The target was a heme NO-binding domain-containing protein from Myxococcota, possibly represented here by just one of its domains. Its binding site was a largely helical surface on which hydrophobic side chains lay beside basic ones.

Target sequence: MSVQISNPAARGMAFLGVFKSLREELGPERLAAYLRGWGPELAELSALRLTRTEWYGYPAFAQLLAGAERDLGDGSGALCRRLGGAAAKRDLGGAFAVLKLLASPQHLIGAAERVWPRYYRDAGRMEAVSTRPTHTVLRIHEFPAMVPEHCRMMEGWMIAAMGVLGATVSPGARETTCMKHGPYHEFTCTWTR

The binder was a nanobody (VHH) of 120 residues, starting from this sequence: QVQLQESGGGLVQAGGSLRLSCAASGRTSSILAMAWFRQTPGKEREFVAAINWSDGSTLYADSVKGRLTISRGNAKNTVSLQMNVLKPDDTAVYYCAAITSRNNFEPEYWGQGTQVTVSS

Structure prediction before any mutation:
């Protein structure tokens, strides 16, 4: 592990959610054996007690997602979408549960700007750009380091979050622009109740 | 600005019942929802139940559905948590919380907590 927090960074809760989902698929012995094959930083993270509130380098988080998709998934991003969906269900079933009483799916997505920095630091800026009741657009500015696997995780998160809030996303949440080809990462979805 | 005071905690045998109450004072007109959370040592607070202040709709954690009921109390600006068929796993400090903004993903105001202990 580095001596200091890398810039950008991800909060421990993001890592712990991924490990929980992988542990459920593999069991503790297979997960531990799998992670021993990774570089020393990831191996140390998996062997050390991560805390939900501490910050860790974003490259380690990106490597966790990419490695999982490559080695446990099929390379399509489907595993990372499932990880995002699981994260949304945990997030909105826990401390965020009260939002289901107070906010429409549209209103919740509009609050995403405040949620992003609680999970990621020095990782650009989230902007909610929805102008219609059933159409949601999220953009992440100034984060060229964001990896495709994390973008797939965002897609899965959006679908599951809308579902927890009582909406059906159709045909799906999609990244419509990324910073490799445009000025920001952009994710869109259309939904019904 | 909003002050919350829990009451009703105590020791109860498994299978028993307990009723918690929480009174809100101060700038209570800003309250959008009231909720109960619980916490065991070394763990994060866990959501239990919530009630929307304007329309009375409720939400429960899966672990407590069918056993616990949140409702507005008879006294102004109070909520109650009726706890039935209690299990040792329900032992925790129970906190009342108030939500005054839709822009925050966690409650802004918390009570001091009341201990519930369920003996086997």
């Amino acid at each position: 592990m580095s001596v200091q927090i890398s810039n950008p960074a991800a909060r421990g809760m993001a890592f712990l959610g991924v490990f929980k989902s992988l542990r459920e698929e593999l069991g503790p012995e297979r997960l531990a054996a799998y992670l021993r094959g990774w570089g020393p930083e990831l191996a140390e993270l998996s062997a050390l007690r991560l805390t939900r509130t501490e910050w860790y380098g974003y490259p380690a988080f990106a490597q966790l997602l990419a490695g999982a998709e490559r080695d446990l998934g099929d390379g399509s991003g489907a595993l990372c979408r499932r990880l995002g969906g699981a994260a949304a269900k945990r997030d909105l079933g826990g401390a965020f549960a009260v939002l289901k009483l107070l906010a429409s799916p549209q209103h919740l997505i509009g609050a995403a700007e405040r949620v992003w920095p609680r999970y990621y630091r020095d990782a650009g800026r989230m902007e909610a750009v929805s102008t219609r009741p059933t159409h949601t657009v999220l953009r992440i500015h100034e984060f060229p380091a964001m990896v495709p696997e994390h973008c797939r995780m965002m897609e899965g998160w959006m679908i599951a979050a809308m579902g927890v809030l009582g909406a059906t996303v159709s045909p799906g949440a999609r990244e419509t622009t990324c910073m490799k080809h445009g000025p920001y990462h952009e994710f869109t979805c259309t939904w019904t109740r | 600005q909003v002050q919350l005071q829990e009451s009703g905690g105590g020791l109860v045998q498994a299978g028993g019942s307990l009723r918690l109450s929480c009174a809100a004072s101060g700038r209570t007109s800003s309250i959008l929802a009231m909720a109960w959370f619980r916490q065991t040592p070394g763990k994060e607070r866990e959501f239990v139940a919530a009630i929307n202040w304007s329309d009375g709709s409720t939400l429960y954690a899966d672990s407590v559905k069918g056993r616990l009921t949140i409702s507005r109390g008879n006294a102004k600006n109070t909520v109650s948590l009726q706890m039935n068929v209690l299990k040792p796993d329900d032992t925790a400090v129970y906190y009342c919380a108030a939500i005054t903004s839709r822009n925050n993903f966690e409650p802004e105001y918390w009570g001091q907590g009341t201990q519930v202990t369920v003996s086997s």

Residues are numbered sequentially along each chain, not by an antibody scheme. Nothing was tested at the bench, so all structures and effects on binding are computed predictions.

At the start, binder residues L32 and A33 in CDR1, F47 in the framework, L59 in CDR2 and I99 in CDR3 covered the target's mostly nonpolar stretch from A97 to L102. The binder's N52 and R102 hydrogen-bonded to the target backbone at L101 and L102, respectively, and its F105 lay against target F96, A111 and V115. Salt bridges joined binder E44 to target R52 and binder E106 to target R118. This was the first working design, to be replaced whenever a variant outperformed it.

The first step, N52Y in CDR2, was predicted to diminish binding sharply. The asparagine had hydrogen-bonded to the backbone of target L101, whereas the tyrosine variant could not be placed reliably on the target. A rigid aromatic ring may fit poorly where a short amide approaches the main chain. N52 was retained.

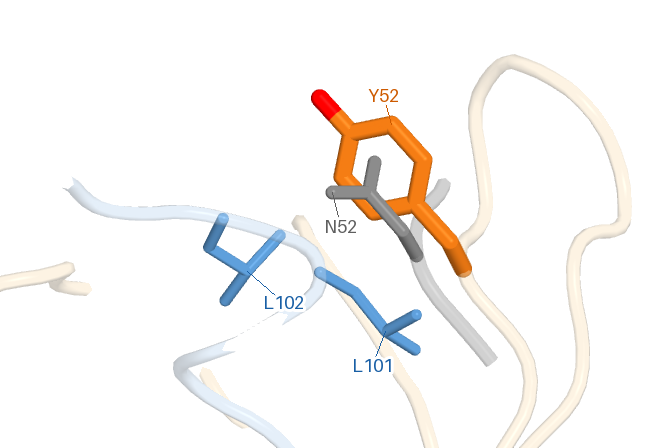
N52Y beside target L101 and L102, with the old side chain in gray, the new one in orange and target residues in blue. These views use one predicted model apiece and draw its polar contacts as dashes; the text follows the consensus of the predictions, so the two can differ.

Next came A33V/L59P/I99S, a large predicted loss. Binder A33 had touched target L102, L59 had covered A97, K100 and L101, and I99 had rested on V98 and L102. No dependable binding mode emerged afterward. Proline could have distorted the strand and the other mutations disturbed nonpolar packing, but their effects could not be separated.

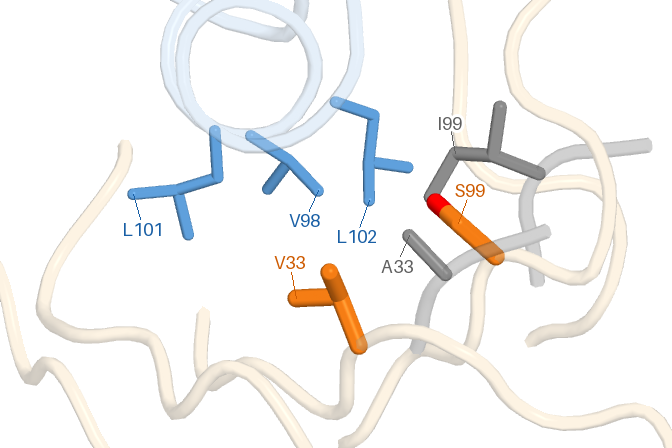
A33V and I99S near target V98, L101 and L102.

I99Q, in CDR3, outperformed the starting design in silico. Glutamine lay against target V98 and L102 as isoleucine had, which its methylene groups allow despite the polar tip. Further along the loop, binder F105 gained contact with target W157, and binder E106 with A95 and F96. The benefit may therefore have come from how CDR3 settled as a whole. I99Q entered the working design.

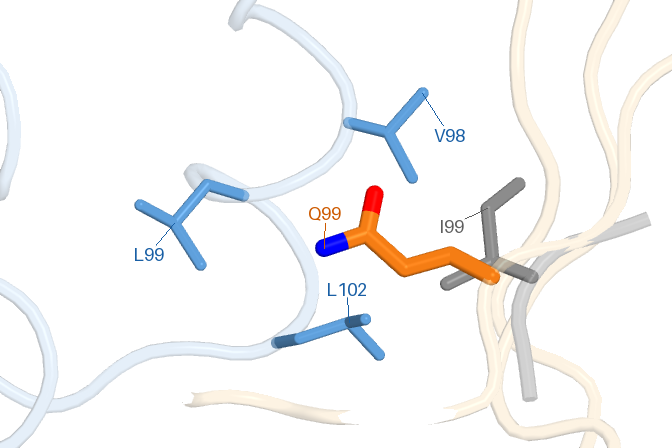
I99Q with target V98, L99 and L102.

The CDR2 pair I51P/S57G was predicted to destabilize the complex severely. Both original residues had only grazed target L101, yet the variant had no convincing placement. Proline removes a backbone hydrogen-bond donor and glycine adds flexibility, so a change in loop shape seemed a likelier cause than lost contact.

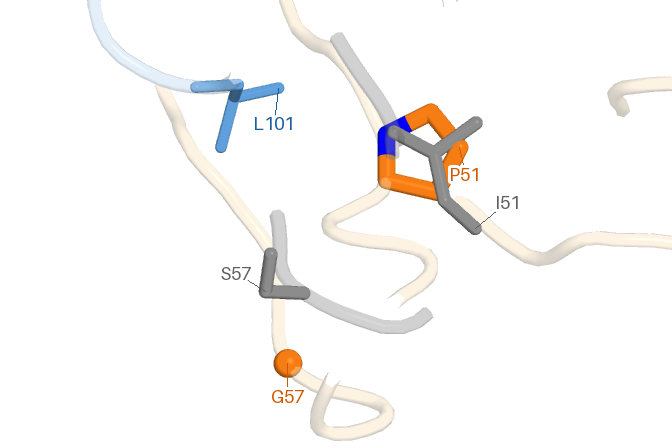
I51P/S57G near target L101, with the variant laid onto the earlier design's pose.

A50V/S57A, also in CDR2, underperformed by a wide margin in silico. Valine pressed on target V98 and L101, which A50 had hardly reached, while position 57 stayed peripheral. Binder F105 gained target R114 but left L99 and L108, and binder E44 lost a salt bridge to target K20. Extra bulk at position 50 may have shifted the binder, although it was not tested alone.

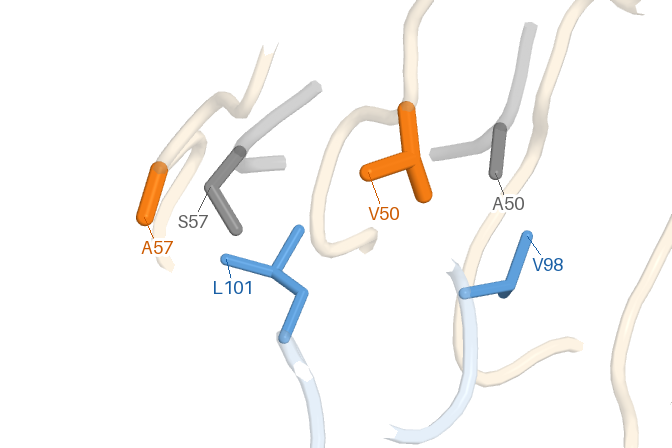
A50V/S57A beside target V98 and L101.

L32I/R102W, spanning CDR1 and CDR3, was predicted to diminish binding. Isoleucine still met target L102, and tryptophan kept the arginine's packing on L102 and H107, but the hydrogen bond to the L102 backbone disappeared. Binder F105 also lost target L108 and W157, and the bridge from binder E44 to target K20 broke. The larger ring apparently did not compensate for these losses.

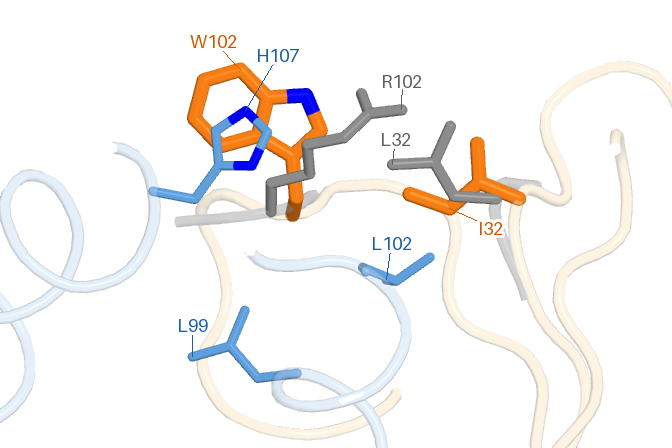
L32I/R102W with target L99, L102 and H107.

A33Y/S57E/R102H altered all three CDRs and brought a steep predicted loss. Previously, binder A33 had sat against target L102, S57 had skimmed L101, and R102 had engaged L102 and H107. The new complex was too uncertain for its contacts to be read. Crowding by tyrosine and the shorter reach of histidine were both plausible causes.

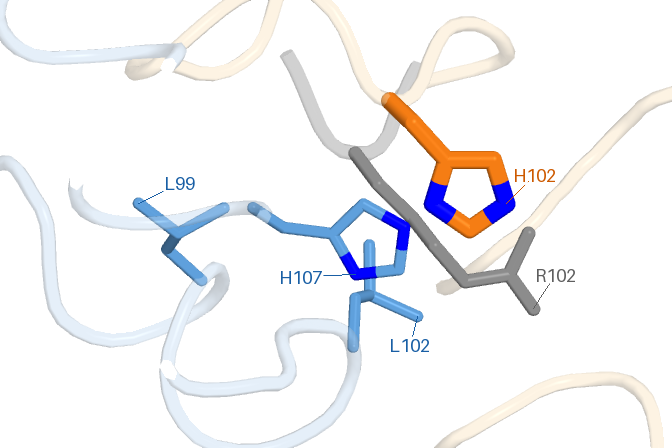
R102H near target L99, L102 and H107, with the variant superimposed on the earlier design's pose.

With S57I/N104S, predicted binding was essentially unchanged. Isoleucine in CDR2 made fuller contact with target L101, while serine in CDR3, like the asparagine before it, scarcely reached target L99. Packing was lost between binder R102 and target L102, and between binder P107 and target V98. Gains and losses may have cancelled, and neither mutation was kept.

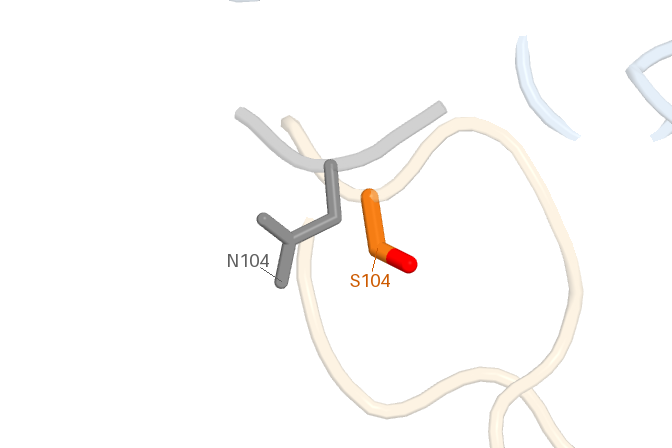
N104S, with no target residue close enough to be drawn.

L32R in CDR1 performed on a par with the working design in silico. Arginine lay on target L102 as leucine had, presumably through its aliphatic stem, although binder R102 lost its hydrogen bond to that residue's backbone. This suggested that the bond was not indispensable. L32 stayed.

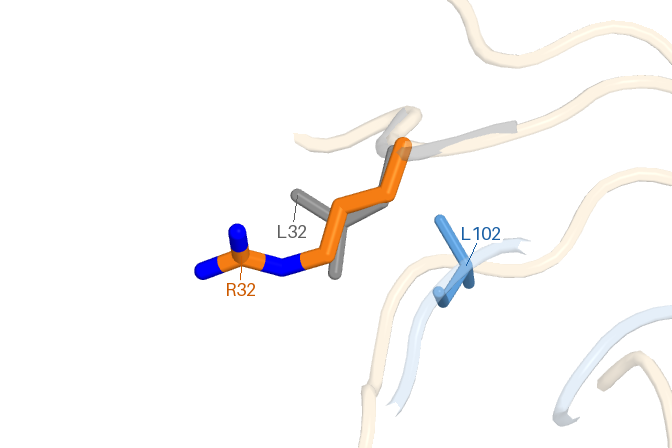
L32R next to target L102.

The next step, W53L/N103I/F105I, was predicted to boost binding. Position 53 in CDR2 had no persistent target contact before or after. In CDR3, I103 gave up a backbone hydrogen bond to target R114 but lay against both H107 and R114. F105 had reached target F96, L99, L108, A111, A112, V115 and W157, whereas the smaller I105 kept F96 and V115 and added R114 and R118.

Arginine stems offer a nonpolar surface, which may have suited both isoleucines, though no single mutation could be credited. All three were carried forward, even though binder E44 lost its bridge to target K20 and binder R102 its packing on target L102.

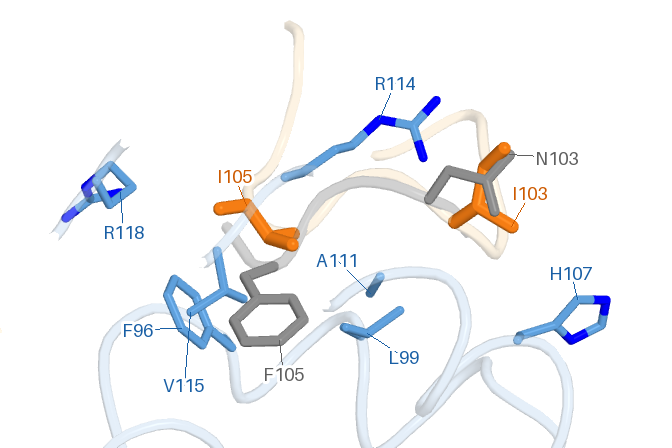
N103I and F105I among target F96, H107, R114, V115 and R118.

Q99I/R102T/I103Q, all in CDR3, underperformed this new working design in silico. Position 99 kept target V98 and L102. Threonine touched target L102 and hydrogen-bonded to H107 in place of the L102 backbone, while Q103 largely withdrew from H107 and R114. Framework contacts shifted, and binder N104 lost its hydrogen bond to target R114. Both the reversal of I99Q and the looser hold on R114 could have contributed.

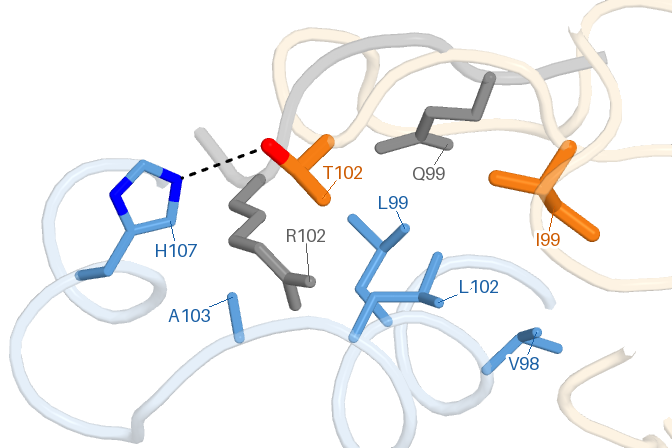
Q99I and R102T with target V98, L99, L102, A103 and H107.

For I51L/L59W/I105V, the result was a predicted loss. In CDR2, L51 remained at the fringe of target L101, and W59 covered A97 and K100 as leucine had. In CDR3, valine held target F96 and V115 but no longer reached R114 or R118. That was the clearest change in contacts, although the CDR2 mutations could also have carried a cost.

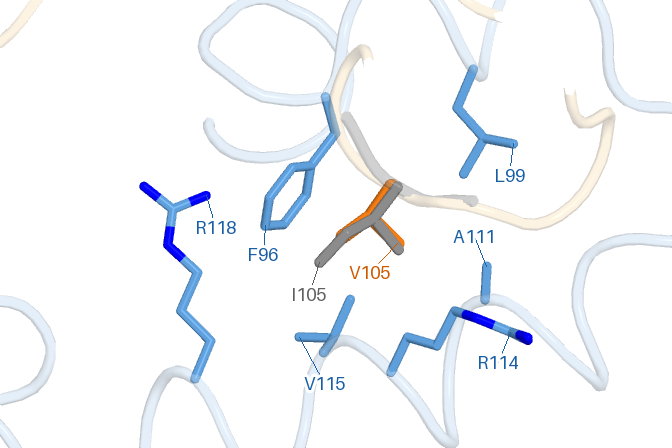
I105V with target F96, R114, V115 and R118.

N104E/I105P in CDR3 was predicted to stabilize the complex. Where asparagine had hydrogen-bonded to target R114, glutamate formed a salt bridge and lay along the side chain. Proline preserved the contacts with target F96, R114, V115 and R118, and binder I103 gained target G110. Charge pairing and a stiffer loop were both reasonable explanations, and the two mutations joined the working design.

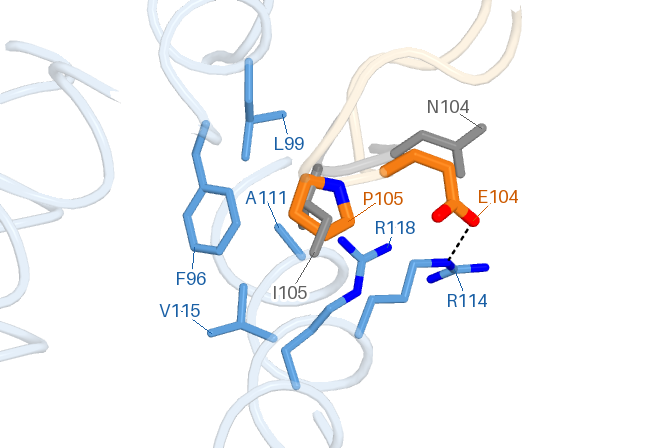
N104E/I105P beside target F96, R114, V115 and R118.

N52R/I103G/E104Q made little difference to predicted binding. The new CDR2 arginine went beyond the asparagine's packing on target L101, hydrogen-bonding to its backbone and touching L102. In CDR3, glycine exchanged packing on target H107, G110 and R114 for a backbone hydrogen bond to R114, and glutamine gave up the salt bridge. Gains in one loop may have offset losses in the other. The variant was not adopted.

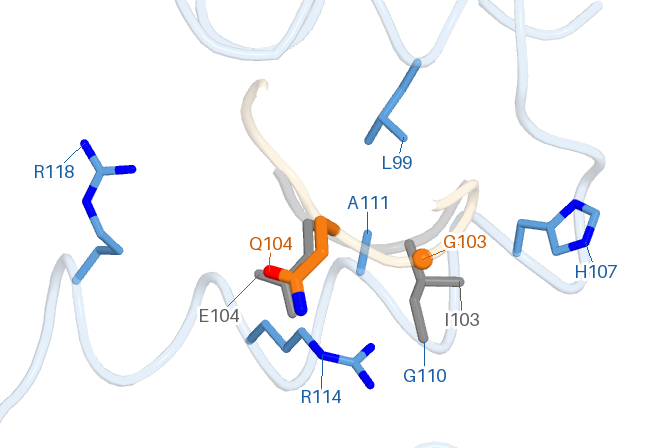
I103G and E104Q near target H107, G110, A111 and R114.

P105V on its own was predicted to destabilize the complex. Valine met the same target residues as proline, namely F96, R114, V115 and R118, so the contacts did not explain the result. Proline's restricted backbone may have helped to hold CDR3 in its bound shape, and it was retained.

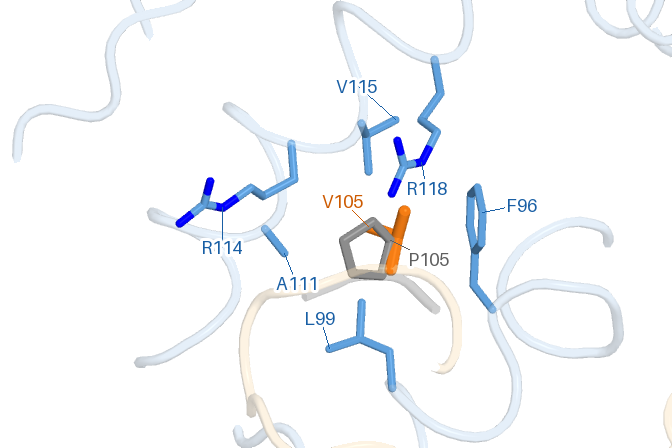
P105V among target F96, R114, V115 and R118.

I51D/P107E underperformed drastically in silico. Binder I51 in CDR2 had only brushed target L101, and binder P107 in CDR3 had rested on target V98. The variant yielded no trustworthy arrangement of the two proteins. Each mutation put a charge in place of a nonpolar side chain, which could have disturbed the nanobody's own packing or the interface.

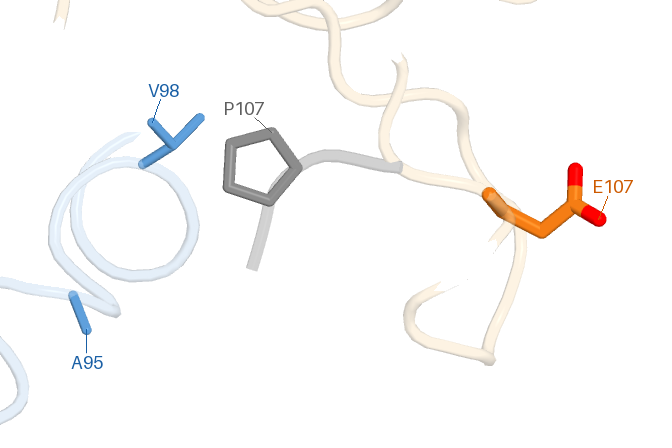
P107E near target A95 and V98, with the variant laid onto the earlier design's pose.

P107Q alone was predicted to diminish binding greatly. Proline's contact with target V98 vanished, glutamine found no lasting partner, and binder F47 lost target G94. The compact ring probably supplied both nonpolar packing and a constraint on the end of CDR3, so P107 stayed.

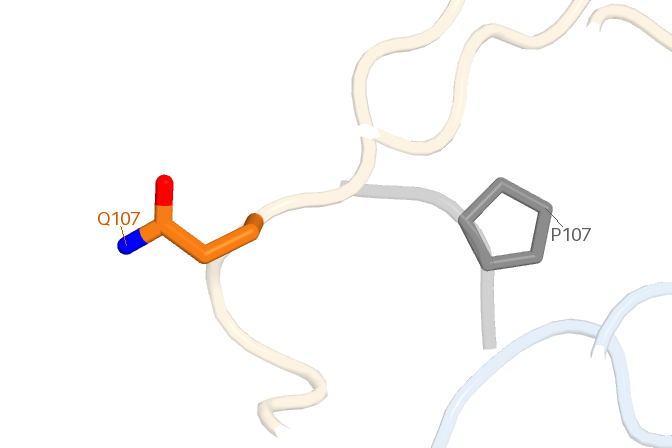
P107Q, with the old binder laid onto the new pose and no target residue close enough to be drawn.

The best design was therefore the one completed by N104E/I105P, carrying W53L/I99Q/N103I/N104E/F105P relative to the start. It far outperformed the starting nanobody in silico, and its interface was predicted with confidence.

Final sequence: QVQLQESGGGLVQAGGSLRLSCAASGRTSSILAMAWFRQTPGKEREFVAAINLSDGSTLYADSVKGRLTISRGNAKNTVSLQMNVLKPDDTAVYYCAAQTSRIEPEPEYWGQGTQVTVSS

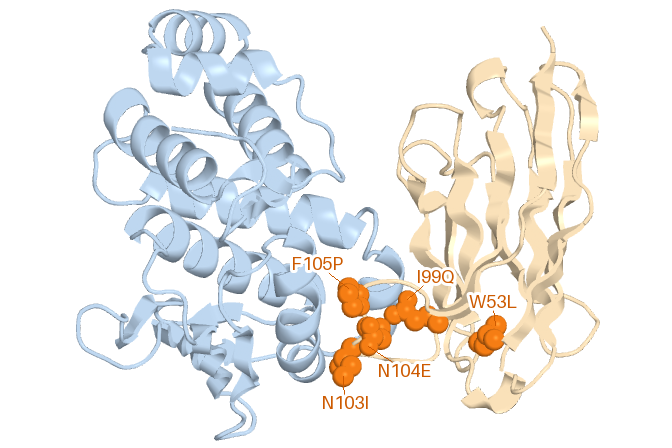
The whole final complex, with the target in pale blue, the binder in pale orange and side chains that differ from the start as orange spheres.

Overall, the predictions favored a binder that covered the target's A97 to L102 stretch with closely fitting, mostly nonpolar side chains, supplied by L32, A33, F37, F47, L59 and P107. Polar binder residues also had a place there: N52 met target L101, R102 bonded to the L102 backbone, and glutamine was preferred to isoleucine at position 99. Toward target F96, R114, V115 and R118, the favored CDR3 combined nonpolar packing from I103 and P105 with the acidic E104 and E106, which paired with R114 and R118. In the framework, E44 likewise paired with target R52.

The clearest things to avoid, each predicted from a single mutation, were tyrosine at binder position 52, valine in place of P105 and glutamine in place of P107. Combined mutations argued more tentatively against enlarging A33 or A50, replacing I51 or R102, or putting proline into CDR2. Added bulk or contact alone was a poor guide, and the predicted gains appeared to depend more on a well-shaped CDR3 that met both the stems and the charges of the target's arginines.